An arginine projected from a loop at one edge of the binding site, next to a methionine and across from a pair of acidic residues on a helix. This surface belonged to the target, the tRNA-binding domain of the phenylalanine–tRNA ligase beta subunit from Lactiplantibacillus plantarum.

Target sequence: SEGLKKVVVGHVLTCEPHPDSDHLHVCQVDVGESEPLQIVCGAPNVAAGEKVIVALPNSWIGGHTKIKKSKMRGVPSNGMLCALDELGFDEKLVPKEVADGIFILPDDATPGDPVF

The binder was a nanobody (VHH) with this starting sequence: QVQLQESGGGLVQAGGSLRLSCTTSGFTFSSYYMSWFRQAPGEEREFVGAINRTGTGTDYADSVKGRFTISRDNAKNTFYLQMNSLKTEDTAVYYCAKGLGFFIGDEPEQYAYWGQGTQVTVSS

The predicted pose of the binder on its target:
Amino acid sequence: SEGLKKVVVGHVLTCEPHPDSDHLHVCQVDVGESEPLQIVCGAPNVAAGEKVIVALPNSWIGGHTKIKKSKMRGVPSNGMLCALDELGFDEKLVPKEVADGIFILPDDATPGDPVF
Amino acid sequence: QVQLQESGGGLVQAGGSLRLSCTTSGFTFSSYYMSWFRQAPGEEREFVGAINRTGTGTDYADSVKGRFTISRDNAKNTFYLQMNSLKTEDTAVYYCAKGLGFFIGDEPEQYAYWGQGTQVTVSS
């Protein structure tokens, strides 16, 4: 759908602990634009250097969920780093090793490319 | 369809405790962050706290930190709000809300799915 065109490859440039949370990280993510996006993520496997699936603001995922700019414990977040089940994949078909976090793309994925 | 139902509200004296439950259906509960919000009369909904998918991480609004505890039981598709040391300022309708897989915000406009709410009244 049109909303999935705003689901793109990202490259996590930095990943620092959130100042007011014990499980969130504040990430700067290259999505192929001139400036990286700040995205807050609660997944246990997020780390700098990773290629990730980014739902940009105004994207639609999982059927009818629209991603918006938000604040997470007071820190602005300009999108979401996605797990496969959040994108509408049947969780019974998602391998166990990738079900407990955000999906990590191959190292050769190009930031800004559409994932679909 | 996604359904959320709060229970456990009631009347309690200041200093007392209550435990709220939110039972869920229509989605894979263990895959999602879940949040509690509350709304006092004449006020906007305010964030109370959230819990990650496994229950190992929680966040709380400053006004309740240290007094409220969120937990979850993924086998029962249920998460809880344990409220201790209640104050009259905690009087509100409490709502559970379904997040996305990895916690998206503390603003109510970011949530599409809500319970109907349960009233908590704290008397002096």

All structures were predicted, and every verdict on binding came from scoring their interfaces rather than from measurement. Residues were numbered sequentially along each chain, without an antibody numbering scheme.

The nanobody met the target with its three binding loops, CDR1, CDR2 and CDR3, and part of its framework. Each round mutated the working design, the best variant so far, which was replaced only when a new variant ranked above it.

## Round 1: position 28

Mutating threonine 28 to arginine in CDR1 left predicted affinity about the same. Threonine had rested against the target's Glu91 and hydrogen-bonded to it, and arginine held the same residue through bonds involving the backbone. The added charge formed no salt bridge, and Thr28 stayed.

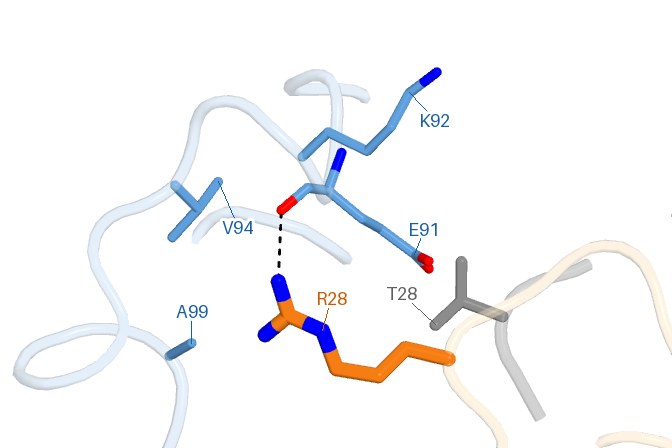
Threonine 28 to arginine, with the old side chain in gray, the new one in orange and target residues, including Glu91 and Lys92, in blue. Each close-up shows one of several predicted models, with close polar atoms joined by dashes; only those that persist from model to model count as bonds in the text.

## Round 2: position 101

With glycine 101 to arginine in CDR3, predicted affinity increased greatly. Glycine had offered only a backbone hydrogen bond to the target's Glu86. Arginine kept it, lay against Asp85 and Glu86, formed a salt bridge with Asp85 and bonded to the backbone of Ala99. A long, positive side chain evidently suited this acidic patch, and Arg101 entered the working design.

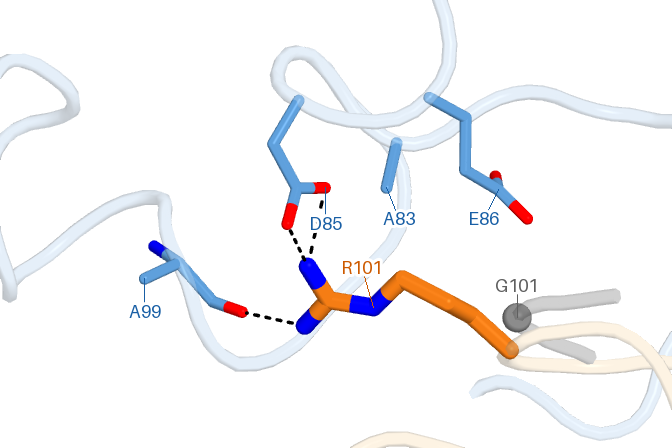
Glycine 101 to arginine beside the target's Asp85, Glu86 and Ala99.

## Round 3: position 101

Arginine 101 to proline was predicted to be harmful. Proline still touched the target's Glu86, but the Asp85 salt bridge and the hydrogen bonds to Glu86 and Ala99 disappeared. Having neither a charge nor a backbone NH, proline probably could not serve these acceptors.

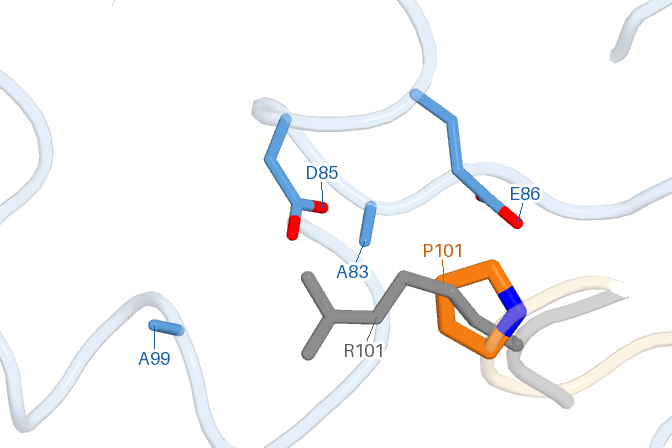
Arginine 101 to proline, with the target's Ala83, Asp85 and Glu86.

## Round 4: position 103

The variant carrying phenylalanine 103 to methionine was inferior by the score. The CDR3 ring had lain against the target's Val40, Ser70 and Ser77, whereas methionine settled against Met72 and Met80. The slimmer, more flexible chain may have filled this recess less well.

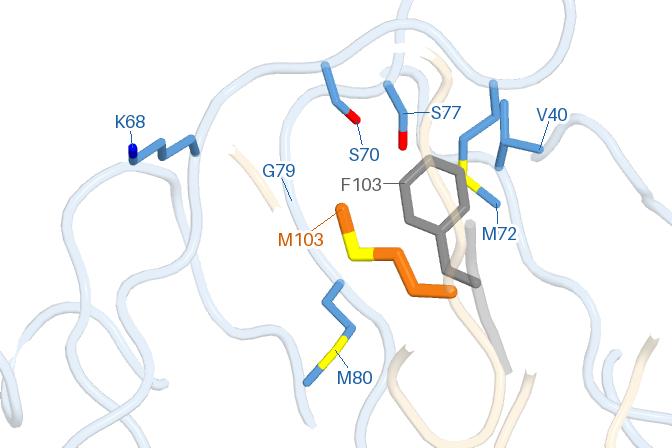
Phenylalanine 103 to methionine among the target's Val40, Ser70, Met72, Ser77 and Met80.

## Round 5: position 101

Arginine 101 to tyrosine probably decreased predicted affinity. Tyrosine covered the target's Ala83, Asp85 and Glu86 and kept the backbone bond to Glu86, but a neutral hydrogen bond replaced the Asp85 salt bridge, and the Ala99 bond was lost. Bulk and polarity seemed only a partial substitute for charge.

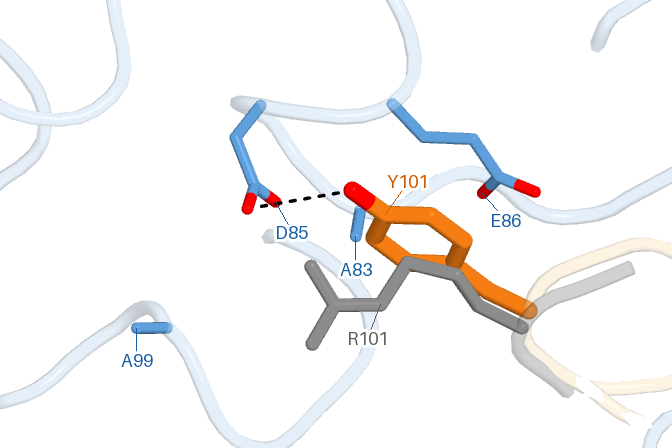
Arginine 101 to tyrosine near the target's Ala83, Asp85 and Glu86.

## Round 6: position 59

Predicted affinity decreased on changing aspartate 59 to threonine in CDR2. Aspartate had hydrogen-bonded to the target's Ser21 and His23. Threonine kept the Ser21 bond and touched Met72 and Arg73, but let go of His23. A carboxylate was probably better able than a single hydroxyl to span the serine and histidine.

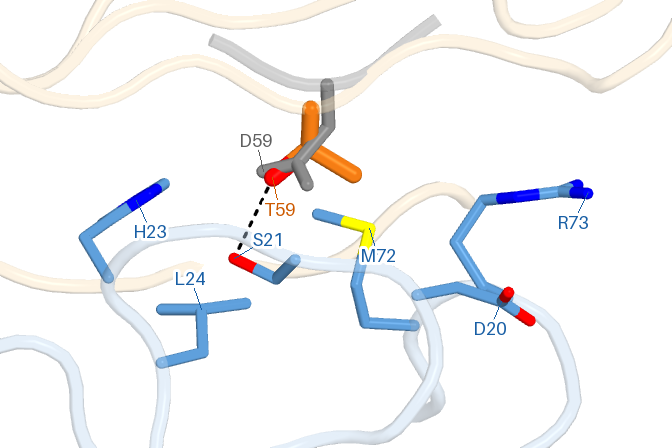
Aspartate 59 to threonine, with the target's Ser21, His23, Met72 and Arg73.

## Round 7: position 102

Phenylalanine 102 to glutamine was far inferior by the score. This CDR3 residue had covered the target's Gly42, Ala43, Pro44, Ala83, Asp100 and Gly101, its backbone paired with that of Gly42. Glutamine bonded instead to the target's Glu86 and the backbone of Leu81, and the nanobody shifted position. A surface made largely of small residues apparently favored a broad, nonpolar ring.

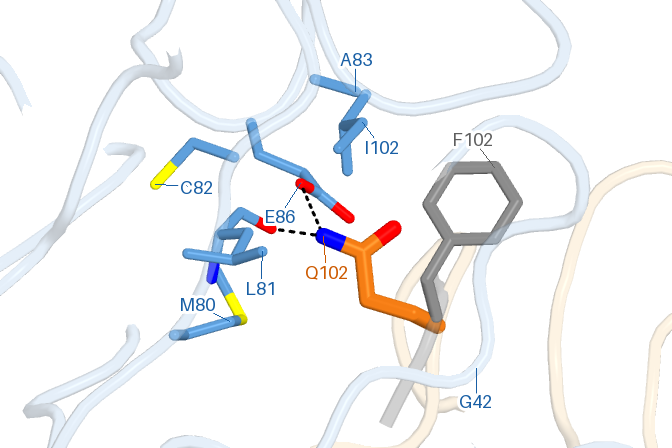
Phenylalanine 102 to glutamine beside the target's Gly42, Met80, Leu81 and Glu86.

## Round 8: positions 58 and 101

Together, threonine 58 to alanine and arginine 101 to glycine sharply decreased predicted affinity. Position 58 in CDR2 only grazed the target around His23 in either form. Glycine retained the backbone bond to the target's Glu86 but surrendered the links to Asp85 and Ala99. Round 2 suggested that losing arginine could explain the decline, while alanine's own effect remained unknown.

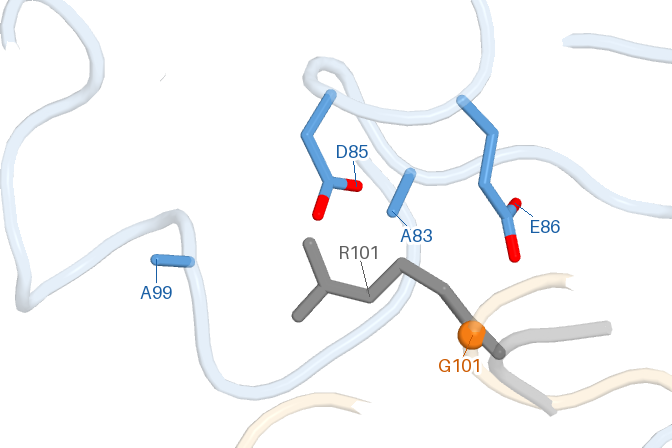
Arginine 101 to glycine, with the target's Asp85, Glu86 and Ala99.

## Round 9: positions 103 and 105

Phenylalanine 103 to glutamine, combined with glycine 105 to serine, was predicted to be helpful. Glutamine exchanged the ring's contacts for a hydrogen bond to the backbone of the target's Gly79 and contact with Met80. Serine bonded to the backbone of the target's Lys71, which glycine had merely brushed. Either new bond could have contributed, and both mutations joined the working design.

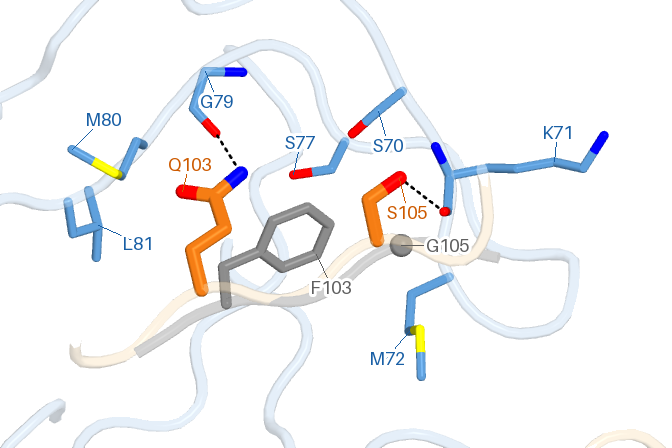
Phenylalanine 103 to glutamine and glycine 105 to serine near the target's Lys71, Gly79 and Met80.

## Round 10: position 106

Aspartate 106 to isoleucine in CDR3 was predicted to be very harmful. Aspartate had paired backbones with the target's Lys71, leaned on Met72 and bonded to the backbone of Arg73, the projecting arginine. Isoleucine made no lasting contact. Its branched, nonpolar side chain was presumably a poor partner for a basic loop with exposed backbone groups.

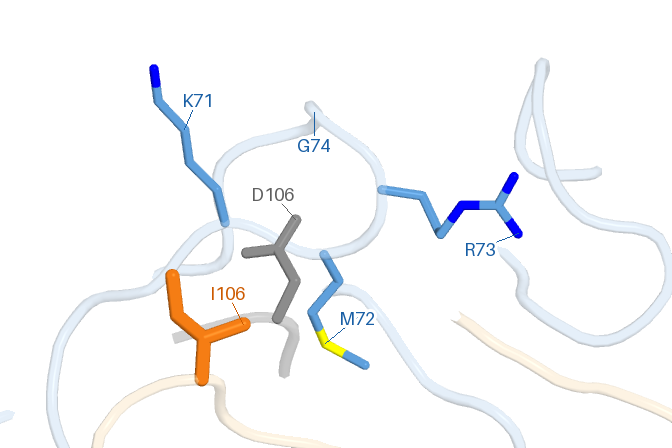
Aspartate 106 to isoleucine beside the target's Lys71, Met72, Arg73 and Gly74.

## Round 11: position 104

Isoleucine 104 to proline was superior by the score. Both residues sat against the target's Leu24 and Met72, so their own contacts did not explain the gain. Proline restricts the backbone and may have steadied CDR3, where the neighboring Gln103 gained a bond to the backbone of the target's Val40. Pro104 was carried forward.

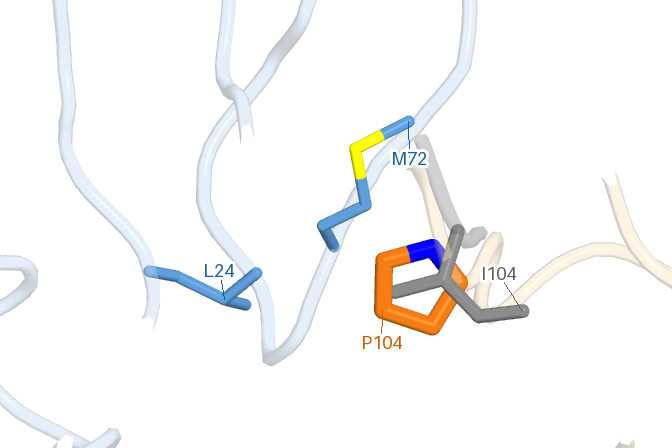
Isoleucine 104 to proline, with the target's Leu24 and Met72.

## Round 12: position 106

A large decrease in predicted affinity followed aspartate 106 to tyrosine. Aspartate had engaged the target's loop from Lys71 to Gly74, whereas tyrosine touched only Ser70. The binder's Asp59 also lost its bonds to the target's Ser21 and His23. Like isoleucine, the bulky neutral ring seemed unable to replace the carboxylate, and the disturbance spread.

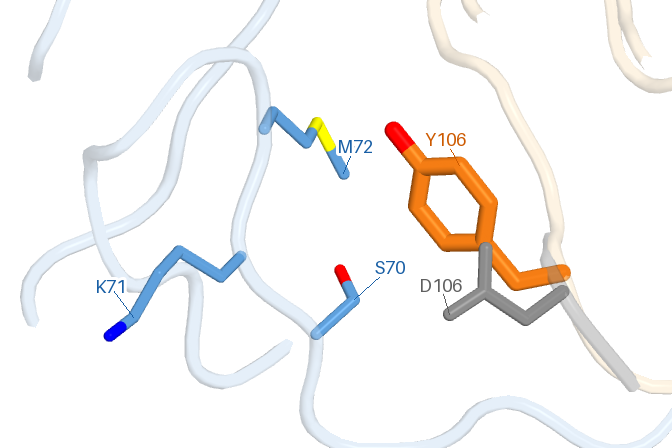
Aspartate 106 to tyrosine near the target's Ser70, Lys71 and Met72, with the old binder superimposed on the new pose.

## Round 13: positions 33 and 107

Tyrosine 33 to histidine and glutamate 107 to threonine were jointly predicted to be harmless. In CDR1, histidine lost tyrosine's hydrogen bond to the target's His23. In CDR3, threonine preserved contact with the target's Ser70 and added a bond to the Lys71 backbone. The effects may have cancelled or both been small, and neither mutation was kept.

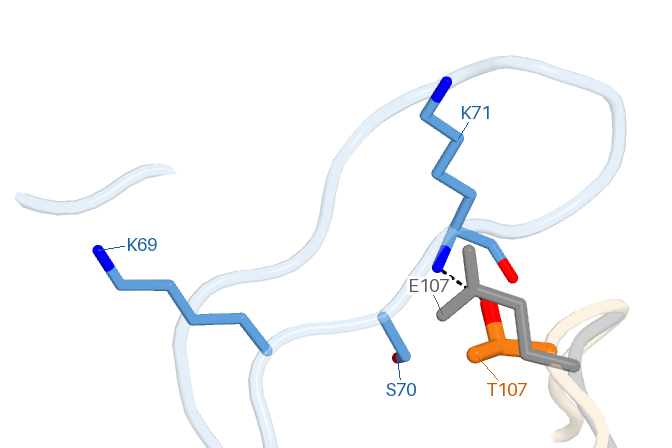
Glutamate 107 to threonine beside the target's Lys69, Ser70 and Lys71.

## Round 14: positions 102 and 103

The pairing of phenylalanine 102 to alanine with glutamine 103 to phenylalanine was far inferior by the score. Alanine stayed on the target's Gly42 and Ala43 but no longer reached its Pro44, Gly101 or Ile102. Phenylalanine at 103 touched the target's Met72 and Met80 without glutamine's hydrogen bonds to Val40, Ser77 and Gly79. Both losses were plausible causes, and their shares could not be separated.

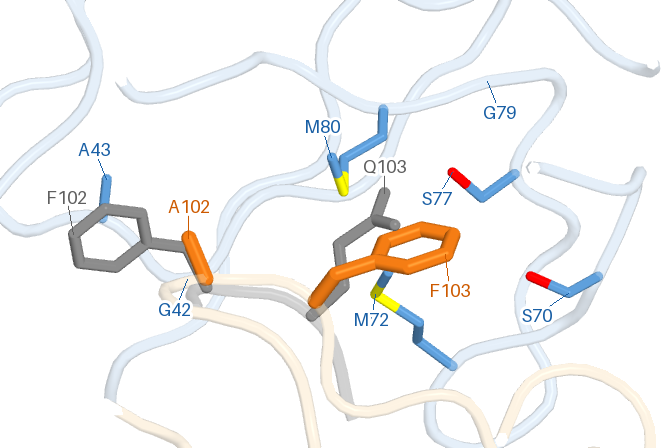
Phenylalanine 102 to alanine and glutamine 103 to phenylalanine, with the target's Gly42, Ala43, Met72 and Met80.

## Round 15: positions 101 and 104

Arginine 101 to serine, made alongside proline 104 to isoleucine, greatly decreased predicted affinity. Serine hydrogen-bonded to the target's Glu86 but fell short of Asp85 and Ala99. Isoleucine touched the target's Met72 and Arg73, where proline had touched Leu24 and Met72. Each mutation removed a residue favored in an earlier round, so both probably contributed.

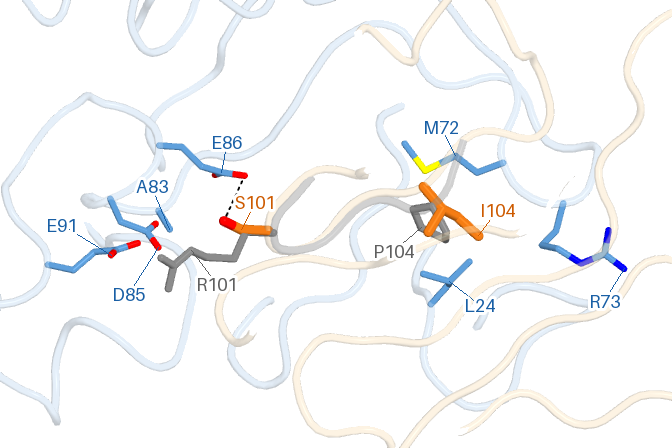
Arginine 101 to serine and proline 104 to isoleucine among the target's Leu24, Met72, Asp85 and Glu86.

## Round 16: position 102

Phenylalanine 102 to glutamate was predicted to be severely harmful. The backbone pairing with the target's Gly42 survived, as did contact with its Ala43 and Gly101, but packing against its Gly42, Pro44 and Ile102 was lost. The binder's Arg101 also lost hydrogen bonds. The missing ring was again the likely cause, perhaps compounded by placing a charge on a nonpolar surface.

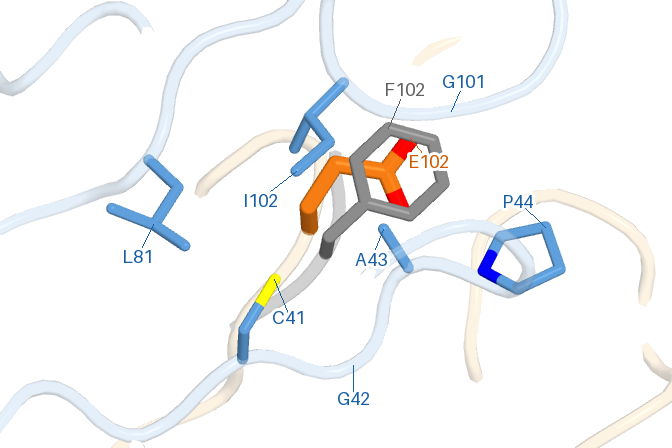
Phenylalanine 102 to glutamate near the target's Gly42, Ala43, Pro44, Gly101 and Ile102.

## Round 17: positions 103 and 105

Predicted affinity held about level with glutamine 103 to tryptophan and serine 105 to alanine. Tryptophan reproduced glutamine's hydrogen bonds to the target's Val40, Ser77 and Gly79 and spread onto Ile67 and Ser70. Alanine traded serine's bond to the target's Ser70 for contact with Met72. The recess apparently had room for a large hydrogen-bonding residue, but the pair brought no net gain and was set aside.

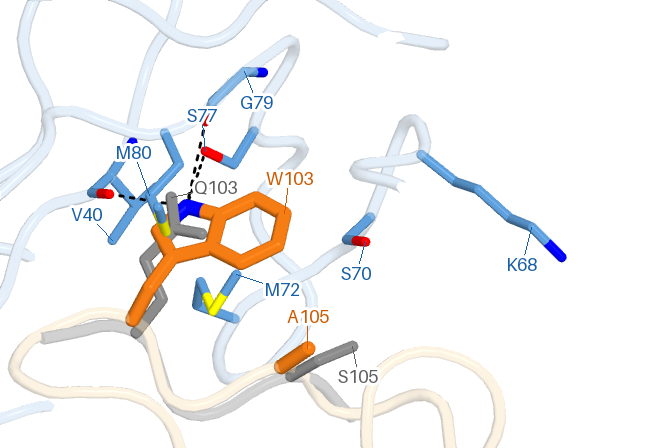
Glutamine 103 to tryptophan and serine 105 to alanine, with the target's Val40, Ser70, Met72, Ser77 and Gly79.

## Round 18: position 100

Changing leucine 100 to glycine gave a variant far inferior by the score. Leucine had rested on the target's Met80, while glycine only skimmed Glu86. The change removed a hydrophobic contact and may also have loosened CDR3. Farther away, the binder's Asp59 and Tyr60 lost bonds to the target's Ser21 and Arg73, respectively.

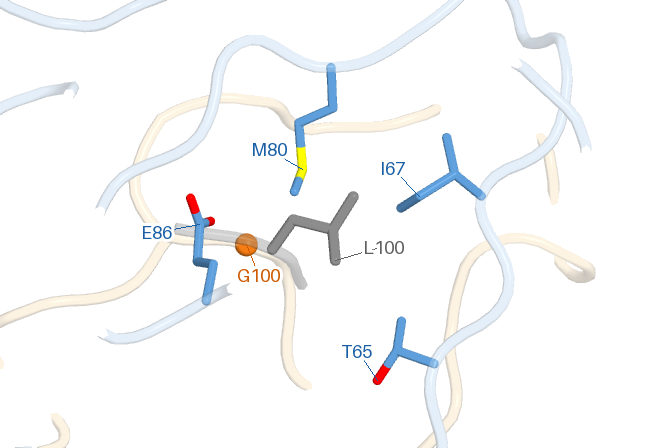
Leucine 100 to glycine beside the target's Thr65, Ile67, Met80 and Glu86.

## Round 19: position 106

Aspartate 106 to glutamate was predicted to be harmless, though no improvement. Glutamate preserved the backbone pairing with the target's Lys71 and the bonds to the backbones of Arg73 and Gly74. Set beside isoleucine and tyrosine, this suggested that the carboxylate mattered more than its exact reach. Asp106 remained.

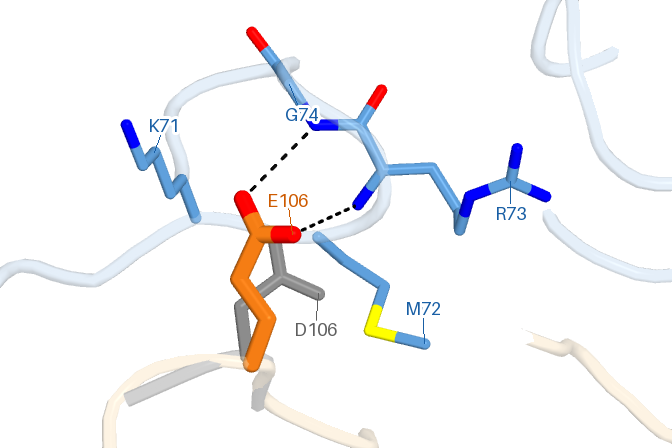
Aspartate 106 to glutamate, with the target's Lys71, Met72, Arg73 and Gly74.

## The final design and the target's preferences

The best variant was the working design from round 11, far superior to the start by the score and with a confidently predicted interface. It carried glycine 101 to arginine, phenylalanine 103 to glutamine, isoleucine 104 to proline and glycine 105 to serine.

Final sequence: QVQLQESGGGLVQAGGSLRLSCTTSGFTFSSYYMSWFRQAPGEEREFVGAINRTGTGTDYADSVKGRFTISRDNAKNTFYLQMNSLKTEDTAVYYCAKGLRFQPSDEPEQYAYWGQGTQVTVSS

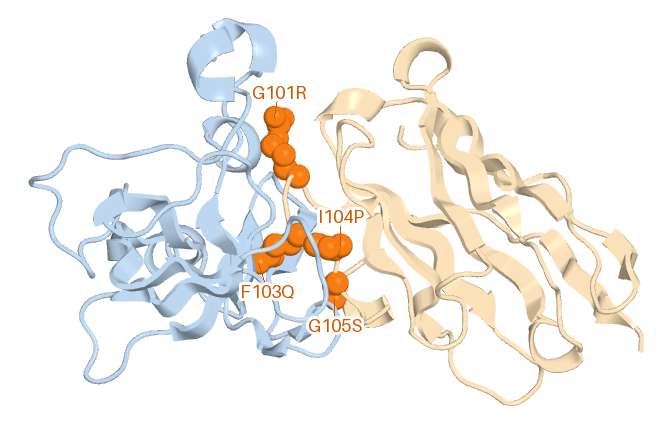
The final complex, with the target in pale blue, the binder in pale orange and the side chains that differ from the start as orange spheres.

The predictions favored an interface carried by binder positions 100 to 106. They called for a hydrophobic side chain such as leucine at 100 against the target's Met80, arginine at 101 beside its Asp85 and Glu86, and phenylalanine at 102 over its Gly42, Ala43 and Pro44. At 103, the best-ranked variants had glutamine or tryptophan bonding to the target's backbone, although each arrived with a change at 105, to serine or alanine. Proline was preferred at 104, and either acidic residue at 106 suited the target's Arg73 loop. Outside CDR3, aspartate was favored at 59 for linking the target's Ser21 and His23.

The predictions argued against removing the side chain at 100, losing the positive charge at 101, placing a small, polar or charged residue at 102, using methionine at 103 or threonine at 59, and putting a bulky neutral residue in place of the carboxylate at 106.